User: The target is the probable GTP-binding protein EngB from Lactiplantibacillus plantarum.

Target sequence: MEVHNVELVMSAVAPSQYPTTGFPEIGLAGRSNVGKSSLINVLINRNSYARTSSQPGKTQTLNFYKVEDQLYFVDVPGYGYAKVSKKEREKWGQMIETYLTSRETLRGVVILVDARHAPTKDDVAMYEWMRYYEMPLLVVATKSDKIPRGKWNKQESLIKKTLNFQAEDDFIAFSAKTKEGKDAVWQWIEAHTVGGN

Starting nanobody, numbered sequentially along the chain: QVQLQESGGGLVQAGGSLRLSCAASGTIYIINSAGWYRQAPGKERELVAGIRPRGRTNYADSVKGRFTISRDNAKNTVYLQMNSLKPEDTAVYYCAVDNGSLGQGLTVELYWGQGTQVTVSS

This is the structural model for those sequences.
Amino acid sequence: MEVHNVELVMSAVAPSQYPTTGFPEIGLAGRSNVGKSSLINVLINRNSYARTSSQPGKTQTLNFYKVEDQLYFVDVPGYGYAKVSKKEREKWGQMIETYLTSRETLRGVVILVDARHAPTKDDVAMYEWMRYYEMPLLVVATKSDKIPRGKWNKQESLIKKTLNFQAEDDFIAFSAKTKEGKDAVWQWIEAHTVGGN
Amino acid sequence: QVQLQESGGGLVQAGGSLRLSCAASGTIYIINSAGWYRQAPGKERELVAGIRPRGRTNYADSVKGRFTISRDNAKNTVYLQMNSLKPEDTAVYYCAVDNGSLGQGLTVELYWGQGTQVTVSS
Repeated sequence: MEVHNVELVMSAVAPSQYPTTGFPEIGLAGRSNVGKSSLINVLINRNSYARTSSQPGKTQTLNFYKVEDQLYFVDVPGYGYAKVSKKEREKWGQMIETYLTSRETLRGVVILVDARHAPTKDDVAMYEWMRYYEMPLLVVATKSDKIPRGKWNKQESLIKKTLNFQAEDDFIAFSAKTKEGKDAVWQWIEAHTVGGN
Repeated sequence: QVQLQESGGGLVQAGGSLRLSCAASGTIYIINSAGWYRQAPGKERELVAGIRPRGRTNYADSVKGRFTISRDNAKNTVYLQMNSLKPEDTAVYYCAVDNGSLGQGLTVELYWGQGTQVTVSS
């Protein structure tokens, strides 16, 4: 998709705050610093528009980016918060479970992992959790440019084995630096959002 | 904790209809998934109908086309509409719900009701 118009439209913690346009939505989930904002910026042809970093103690929200008056990218707050209280994790969980269970316009979720490392325990838990919701899943292995081409098959196998990756889900290598995987990620997004799903 | 109370059971003639309700109370914030189970005397408890977090349903072959599961999160209630009832449907019916577990890792914890008797006379 050629992208000319993007805006951050809403920060939401409850269904009453969600957009009412009826546009399809793709959720984006991943740990802090996995490259989620870089993926968003590459997809929308911007350098530094999207900022998805979380700070401890800040209220966690779902952030809706409207793209070309056609769809939303939904920034799902990061997981793996060693420095947040149990109460904050519970509130974060309730917000996300309400969204995943109740939001009919949500069409799929992109789960970002860092290609340089085996997925963390939190990455695995998030993958298994999203599978419980039975929605289309795309695993994006970010920073793929950091993996020598001759080692890629071994690294992909490590990532998939660690996730217990299921054959019905999708997997794309991505680099914000080289733009590797940009078109494949867009093709996946369009396949799940076109036609008013 | 979440407490579940089934209602709507009773005695009905074959061919009749009943609607079971399962009302959740306590520390509930959402019904993620739910199921209706039944247990006839001398038999094992069996899944009758299930509804997944995003609304996909599944049914035992013996009830397909006759029973419909639904969920209303505004009322914290799960329903089972039972039509064209047969004597073989006679059982105690139990509901089970999942109140979510995100934030603690995915551990699905099911809460169970006490059961409601359904008796279908020939």

All structures here, and all gains or losses in binding, are computed rather than measured.

The first round changes binder arginine 54 to tyrosine, leucine 102 to isoleucine and glycine 103 to leucine. Arg54 hydrogen-bonds to the target backbone at Leu100, Arg103 and Leu106 and rests against Tyr133 and Met135. Binder Leu102 contacts target Trp92, Ile96, Glu97 and Trp129, while Gly103 has no stable partner. What happens?

Model: Predicted affinity falls sharply, and the nanobody cannot be placed reliably. Tyrosine probably cannot reproduce arginine's spread of hydrogen bonds, though any of the substitutions could contribute.

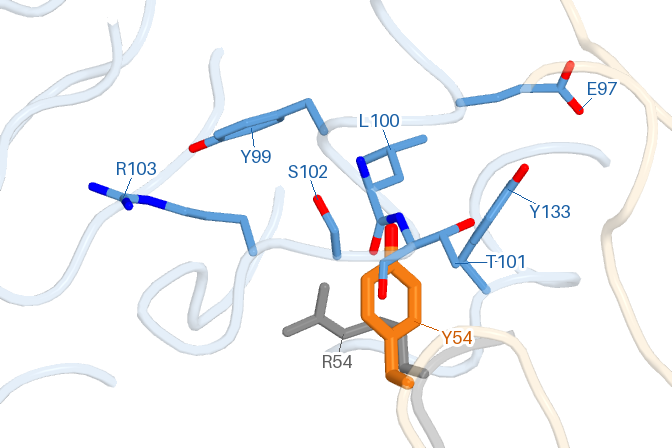
Arginine 54 to tyrosine on the earlier pose, with the old side chain gray, the new one orange, and target residues including Leu100, Arg103 and Tyr133 blue. Only one of the repeated predictions is pictured each time, with dashes for its possible hydrogen bonds; the text follows the consensus of the predictions, so the two can differ.

User: Again from the start, what about tyrosine 29 to glutamine, asparagine 32 to arginine and arginine 54 to phenylalanine? Tyr29 contacts target Gln94 and Glu97, Asn32 hydrogen-bonds to target Thr101 and Tyr133, and Arg54 holds the target backbone.

Model: There is a large fall in predicted affinity, with no dependable pose. Phenylalanine's side chain cannot donate hydrogen bonds, and arginine may crowd position 32.

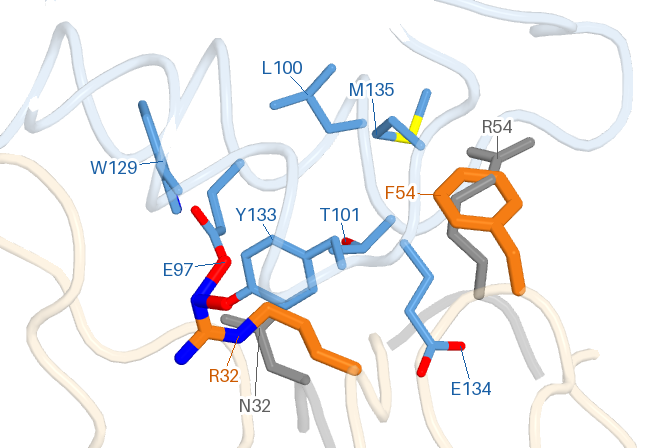
Arginine 54 to phenylalanine and asparagine 32 to arginine, near target Leu100, Thr101 and Tyr133.

User: Next come isoleucine 31 to glutamine, aspartate 98 to tyrosine and leucine 102 to tryptophan. Ile31 grazes target Thr101, Asp98 hydrogen-bonds to target Tyr132, and Leu102 lies against target Trp92 and Trp129.

Model: Predicted affinity falls steeply, leaving no trustworthy complex. The bulky rings may fit poorly, and the carboxylate that bonds to Tyr132 is gone.

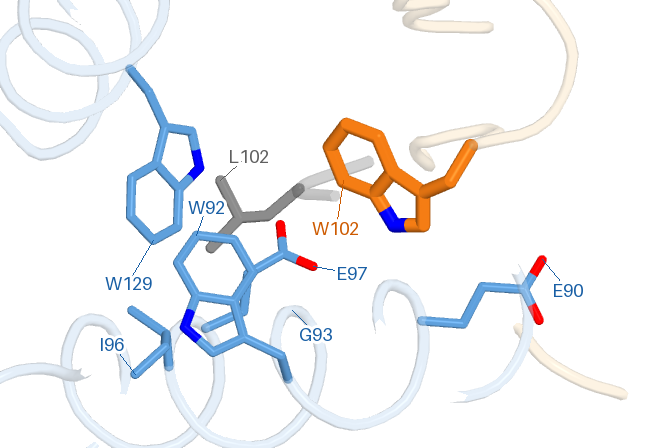
Leucine 102 to tryptophan on the earlier pose, beside target Trp92, Ile96 and Trp129.

User: And arginine 54 to serine, serine 101 to glycine and leucine 106 to proline? Arg54 bonds to the target backbone, Ser101's backbone bonds to target Glu97, and binder Leu106 leans on target Tyr132.

Model: Again predicted affinity falls a long way, and placement is uncertain. Serine is probably too short to replace arginine, while glycine and proline could reshape CDR3.

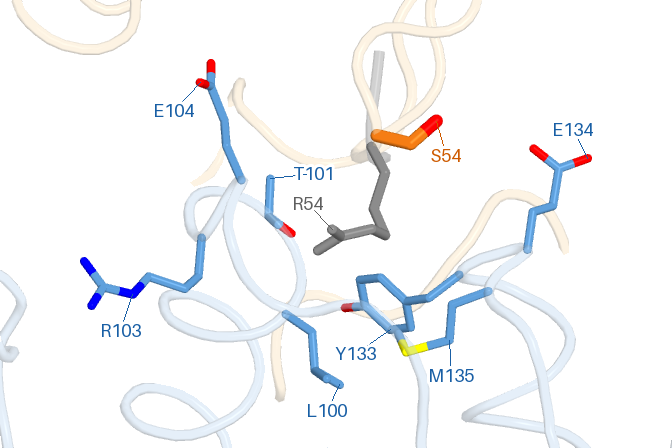
Arginine 54 to serine on the earlier pose, with target Leu100, Arg103 and Met135.

User: How about asparagine 32 to leucine, leucine 102 to phenylalanine and glutamine 104 to proline? Asn32 bonds to target Thr101 and Tyr133, Leu102 meets target Trp92, Ile96 and Trp129, and Gln104 has no lasting contact.

Model: Predicted affinity rises, making this the working design. Leu32 packs against target Tyr132 and Tyr133. Phe102 shifts to target Glu90 and Gln94, while Pro104 nestles among target Tyr79, Trp92, Ala125, Met126 and Trp129. Binder Ser101 gains hydrogen bonds to Glu97 and Trp129, though Ile30 leaves target Thr98. Covering aromatic surface with nonpolar side chains plausibly helps, but no substitution can take sole credit.

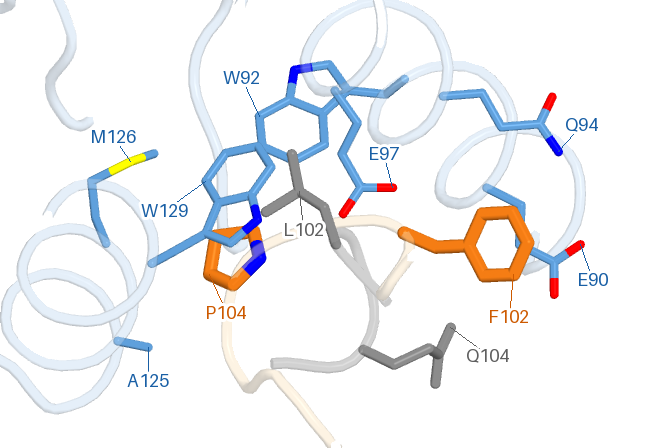
Leucine 102 to phenylalanine and glutamine 104 to proline, with target Glu90, Trp92 and Trp129.

User: On that design, what follows from tyrosine 29 to glutamine, arginine 52 to tryptophan and proline 104 to serine? Tyr29 now bonds to target Gln94 and Thr98, Arg52 bonds to target Tyr132's backbone and pairs with Glu134, and Pro104 occupies the nonpolar patch.

Model: Predicted affinity falls heavily. Gln29 and Trp52 only brush the target, Ser104 finds no steady partner, and Ser101 loses its new bonds. Binder Phe102 and Leu106 gain some packing, apparently too little to offset losses that include a salt bridge.

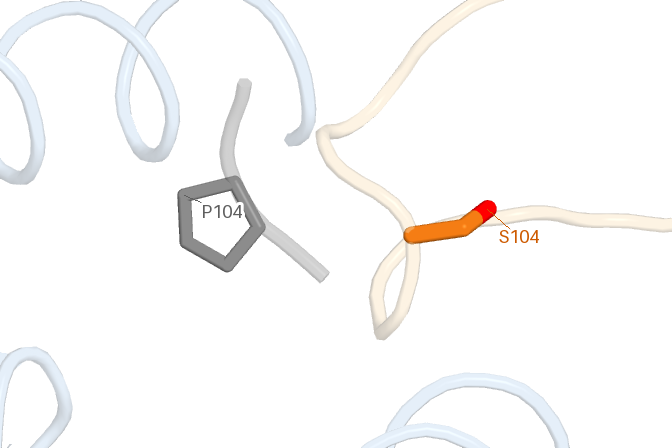
Proline 104 to serine, with the old binder laid onto the new pose.

User: Consider tyrosine 29 to histidine, phenylalanine 102 to tyrosine and leucine 106 to tryptophan. Tyr29 contacts target Gln94 and Thr98, Phe102 contacts target Glu90, Gln94 and Glu97, and binder Leu106 now touches nothing consistently.

Model: This round brings a rise in predicted affinity, and all three carry forward. His29 lies against target Gln94 and hydrogen-bonds to Glu97. Tyr102 keeps the packing but loses the backbone bond to Glu97. Trp106 covers target Trp129 and Tyr132, and binder Ile30 and Val108 gain packing. The broad indole may reach aromatic surface that leucine misses, although its effect is not isolated.

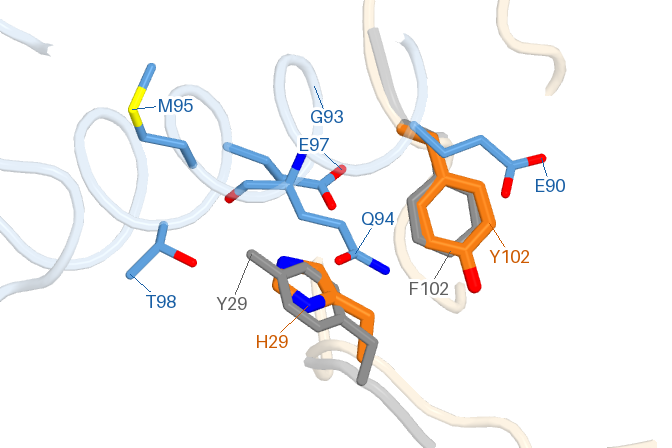
Phenylalanine 102 to tyrosine and tyrosine 29 to histidine, near target Glu90, Gln94 and Glu97.

User: What of aspartate 98 to glutamate, tyrosine 102 to phenylalanine and glycine 103 to histidine? Asp98 bonds to target Tyr132, Tyr102 rests on target Glu90 and Gln94, and Gly103 skims target Gly93 and Trp129.

Model: Predicted affinity falls sharply, without a credible pose to explain why. One possibility is that CDR3 needs glycine's small size or flexibility at 103.

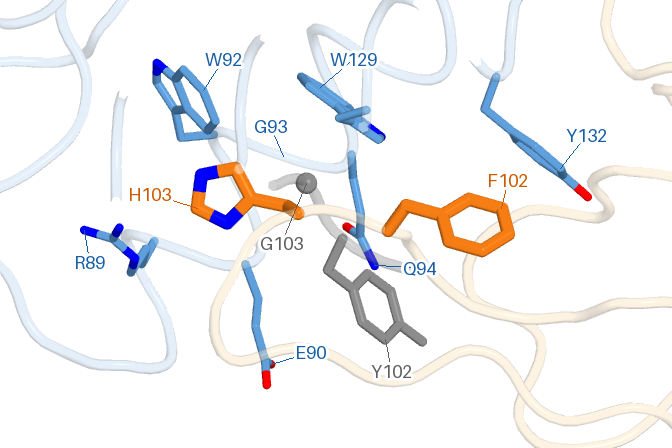
Tyrosine 102 to phenylalanine and glycine 103 to histidine on the earlier pose, by target Glu90, Gly93 and Trp129.

User: Suppose tyrosine 102 to phenylalanine and glycine 103 to histidine come instead with serine 33 to alanine. Ser33 hydrogen-bonds to target Tyr132.

Model: Predicted affinity falls, though less severely. Ala33 merely grazes Tyr132, Phe102 moves to target Trp129, and His103 makes no stable contact. Binder Pro104 loses target Trp92, Ala125 and Met126, suggesting a displaced loop.

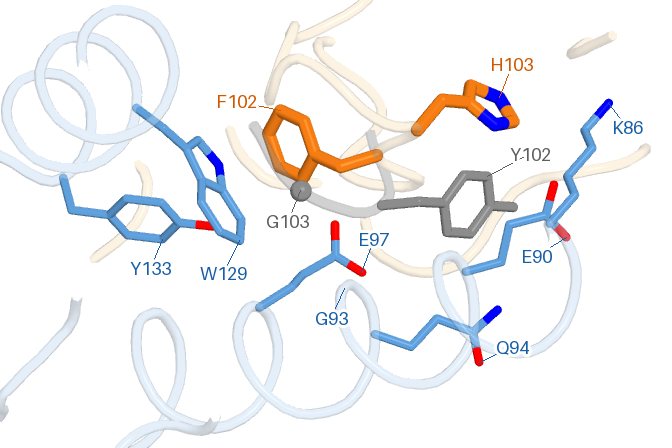
Tyrosine 102 to phenylalanine and glycine 103 to histidine, with target Gly93, Gln94 and Trp129.

User: Now take leucine 32 to tyrosine, proline 53 to leucine and arginine 54 to serine. Leu32 and Pro53 both sit against target Tyr132 and Tyr133, and Arg54 bonds to the target backbone.

Model: The fall in predicted affinity is large, and no reliable arrangement emerges. Losing arginine's hydrogen bonds is again a plausible cause, as is crowding at the target tyrosines.

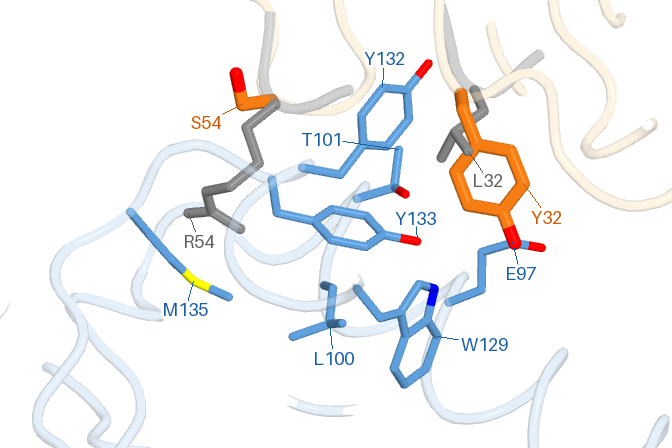
Arginine 54 to serine and leucine 32 to tyrosine on the earlier pose, near target Leu100, Tyr132 and Tyr133.

User: What about leucine 32 to serine, proline 53 to glutamate and proline 104 to phenylalanine? The first two cover those same tyrosines, and Pro104 meets target Trp92, Ala125, Met126 and Trp129.

Model: Predicted affinity falls far, with the pose unresolved. Polar side chains probably cover the tyrosine rings poorly, and phenylalanine lacks proline's backbone constraint.

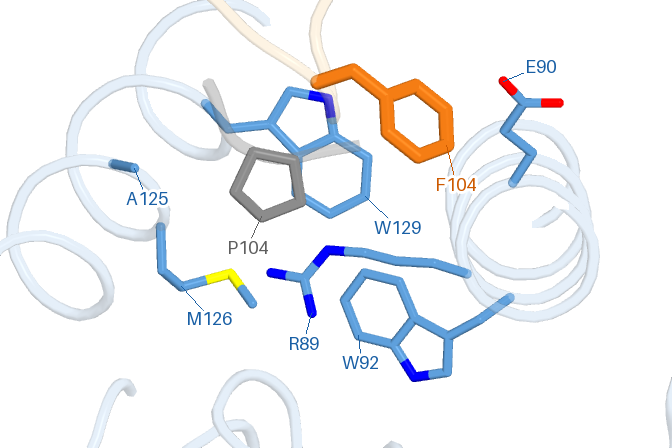
Proline 104 to phenylalanine on the earlier pose, among target Trp92, Met126 and Trp129.

User: And leucine 32 to tyrosine, glycine 100 to histidine and glycine 103 to isoleucine? Leu32 contacts target Glu97 and the tyrosines, Gly100 brushes Glu97, and Gly103 brushes target Gly93 and Trp129.

Model: Here too predicted affinity falls steeply, and there is no convincing complex. Every substitution adds bulk close to the target, so crowding is a reasonable guess.

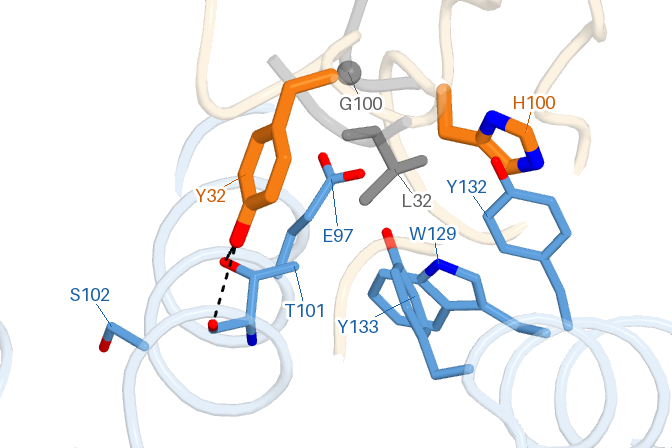
Leucine 32 to tyrosine and glycine 100 to histidine, beside target Glu97, Tyr132 and Tyr133.

User: The next round has aspartate 98 to glutamate, asparagine 99 to lysine and tyrosine 102 to phenylalanine. Asp98 bonds to target Tyr132, Asn99 has no regular partner, and Tyr102 lies on target Glu90 and Gln94.

Model: Predicted affinity rises, and this becomes the working design. Glu98 keeps the Tyr132 bond, Lys99 stays unengaged, and Phe102 settles against target Arg89, Gly93, Glu97 and Trp129. Binder Ser33 adds a backbone bond to Tyr132, while binder Leu32, Ser101 and Pro104 lose contacts with Tyr133, Glu97 and Trp92, respectively. The ring may seat better without its hydroxyl. Since Glu98 and Phe102 also appear in round eight, His103 looks the likelier problem there, though Lys99 differs too.

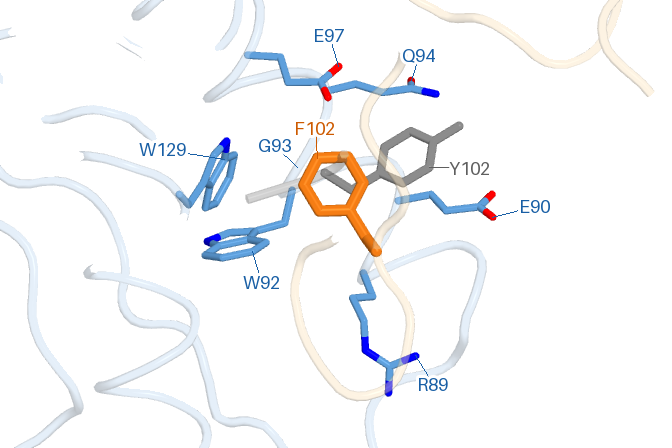
Tyrosine 102 to phenylalanine, with the old binder on the new pose, near target Arg89, Gly93 and Trp129.

User: From there, how do leucine 32 to isoleucine, serine 33 to valine and glycine 100 to serine fare? Leu32 contacts target Glu97 and Tyr132, Ser33 bonds to Tyr132, and Gly100 skims Glu97.

Model: Predicted affinity falls sharply. Ile32 additionally reaches target Thr101 and Tyr133, and Ser100 makes only glancing contacts. Val33 touches Tyr132 without hydrogen bonding, and binder Arg52 and Pro53 lose their hold on that tyrosine. Extra packing seemingly cannot replace the network around Tyr132.

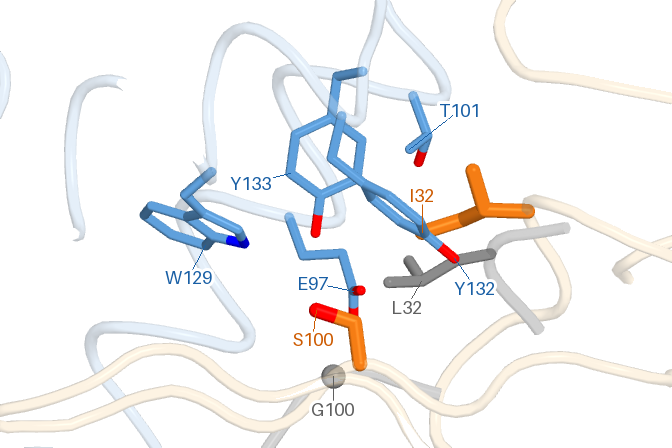
Leucine 32 to isoleucine and glycine 100 to serine, with target Glu97, Thr101 and Tyr132.

User: What about serine 33 to tyrosine, arginine 52 to tryptophan and phenylalanine 102 to arginine? Ser33 and Arg52 bond to target Tyr132, Arg52 also pairs with target Glu134, and Phe102 spans target Arg89, Gly93, Glu97 and Trp129.

Model: A large fall in predicted affinity follows, with no clear placement. The big rings probably disrupt the Tyr132 network, and tryptophan cannot form the salt bridge.

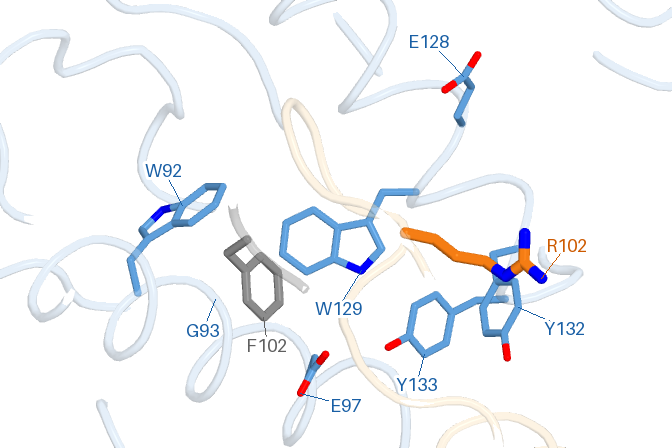
Phenylalanine 102 to arginine on the earlier pose, by target Gly93, Glu97 and Trp129.

User: Then histidine 29 to serine, arginine 56 to serine and phenylalanine 102 to leucine? His29 bonds to target Gln94 and Thr98, Arg56 forms a salt bridge with target Glu134, and Phe102 sits as before.

Model: Predicted affinity falls. Ser29 touches Gln94 without those hydrogen bonds, Ser56 offers Glu134 a hydrogen bond but no charge, and Leu102 meets target Tyr79, Arg89 and Trp92. Binder Trp106 gains a bond to Glu97 as Leu32 leaves it. Reduced polar contacts and the missing ring may both matter.

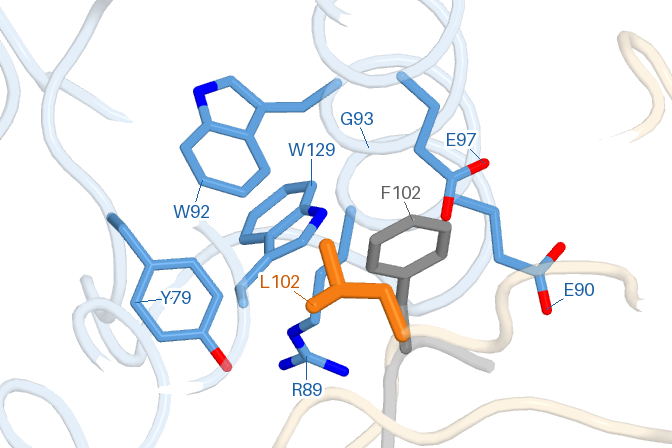
Phenylalanine 102 to leucine, among target Tyr79, Arg89 and Trp92.

User: How about proline 53 to leucine, phenylalanine 102 to proline and glycine 103 to proline? Pro53 rests on target Tyr132 and Tyr133, Phe102 reaches target Arg89 and Trp129, and Gly103 grazes Arg89.

Model: Predicted affinity falls heavily, and the pose is uncertain. Following binder Pro102 and Pro103 with Pro104 likely locks CDR3 into an unsuitable shape.

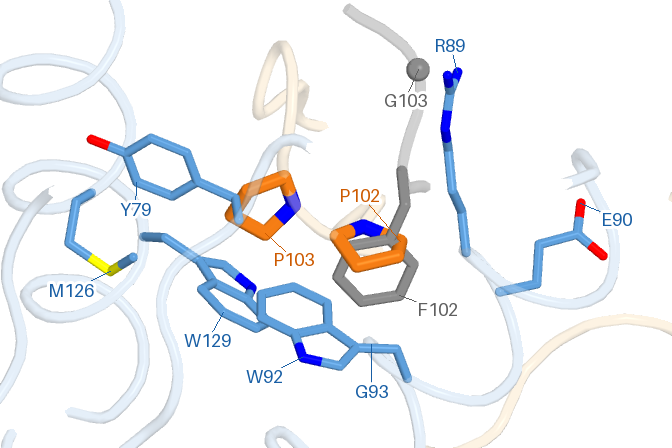
Phenylalanine 102 to proline and glycine 103 to proline, near target Arg89, Trp92 and Trp129.

User: And serine 33 to isoleucine, arginine 54 to proline and glycine 103 to proline? Ser33 bonds to target Tyr132, Arg54 bonds to the target backbone, and Gly103 lightly touches target Arg89.

Model: Predicted affinity falls steeply, with no dependable structure. Two hydrogen-bonding side chains disappear and a flexible position stiffens, any of which could be responsible.

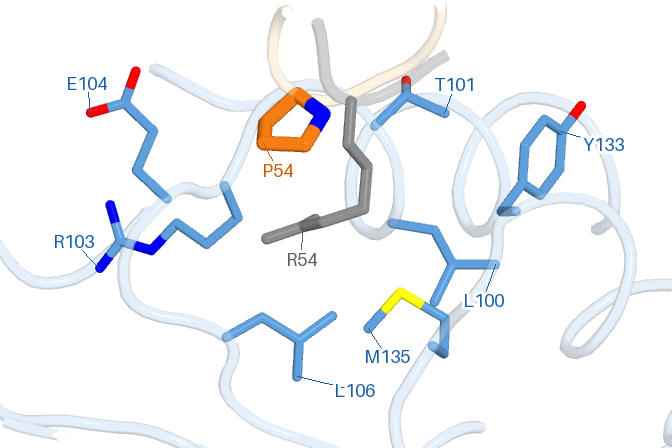
Arginine 54 to proline, with target Leu100, Arg103 and Leu106.

User: Which design comes out best, and what does this target want?

Model: The working design from round thirteen is best, with a confidently modelled interface and predicted affinity far above the start. It carries His29, Leu32, Glu98, Lys99, Phe102, Pro104 and Trp106.

Its sequence: QVQLQESGGGLVQAGGSLRLSCAASGTIHIILSAGWYRQAPGKERELVAGIRPRGRTNYADSVKGRFTISRDNAKNTVYLQMNSLKPEDTAVYYCAVEKGSFGPGWTVELYWGQGTQVTVSS

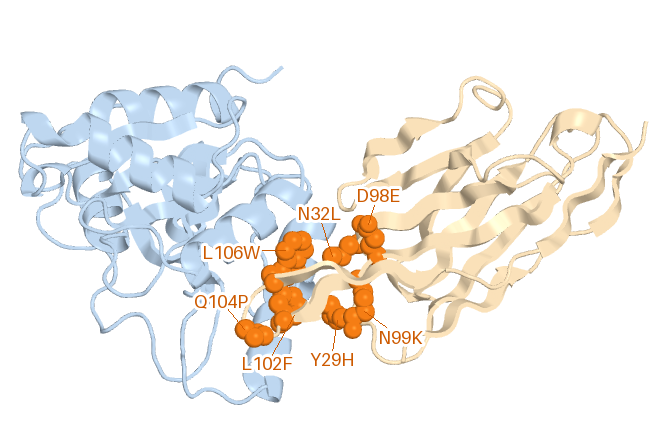
The whole final complex, with the target pale blue, the binder pale orange and side chains that differ from the start as orange spheres.

The predictions favor a binder that surrounds target Tyr132 with both hydrogen bonds and packing. Binder Ser33, Arg52 and an acidic residue at 98 supply the bonds, while Leu32, Pro53, Trp106 and Val108 supply nonpolar cover. They also favor arginines in CDR2, with 52 and 56 pairing with target Glu134 and 54 reaching the target backbone.

Along the target helix bearing Gln94 and Glu97, the preferred binder has a hydrogen-bonding ring at 29, nonpolar Ile30 and an aromatic ring at 102. Phe102 and Trp106 both cover target Trp129. Proline at 104 accompanies a gain and may help shape CDR3, though it is not a main contact in the final model.

The predictions disfavor designs that replace the CDR2 arginines, Pro53 or Pro104, remove the small hydroxyl side chain at 33, put tyrosine or arginine at 32, or enlarge binder Gly100 or Gly103. Because the substitutions always come in groups, each positional preference remains an inference.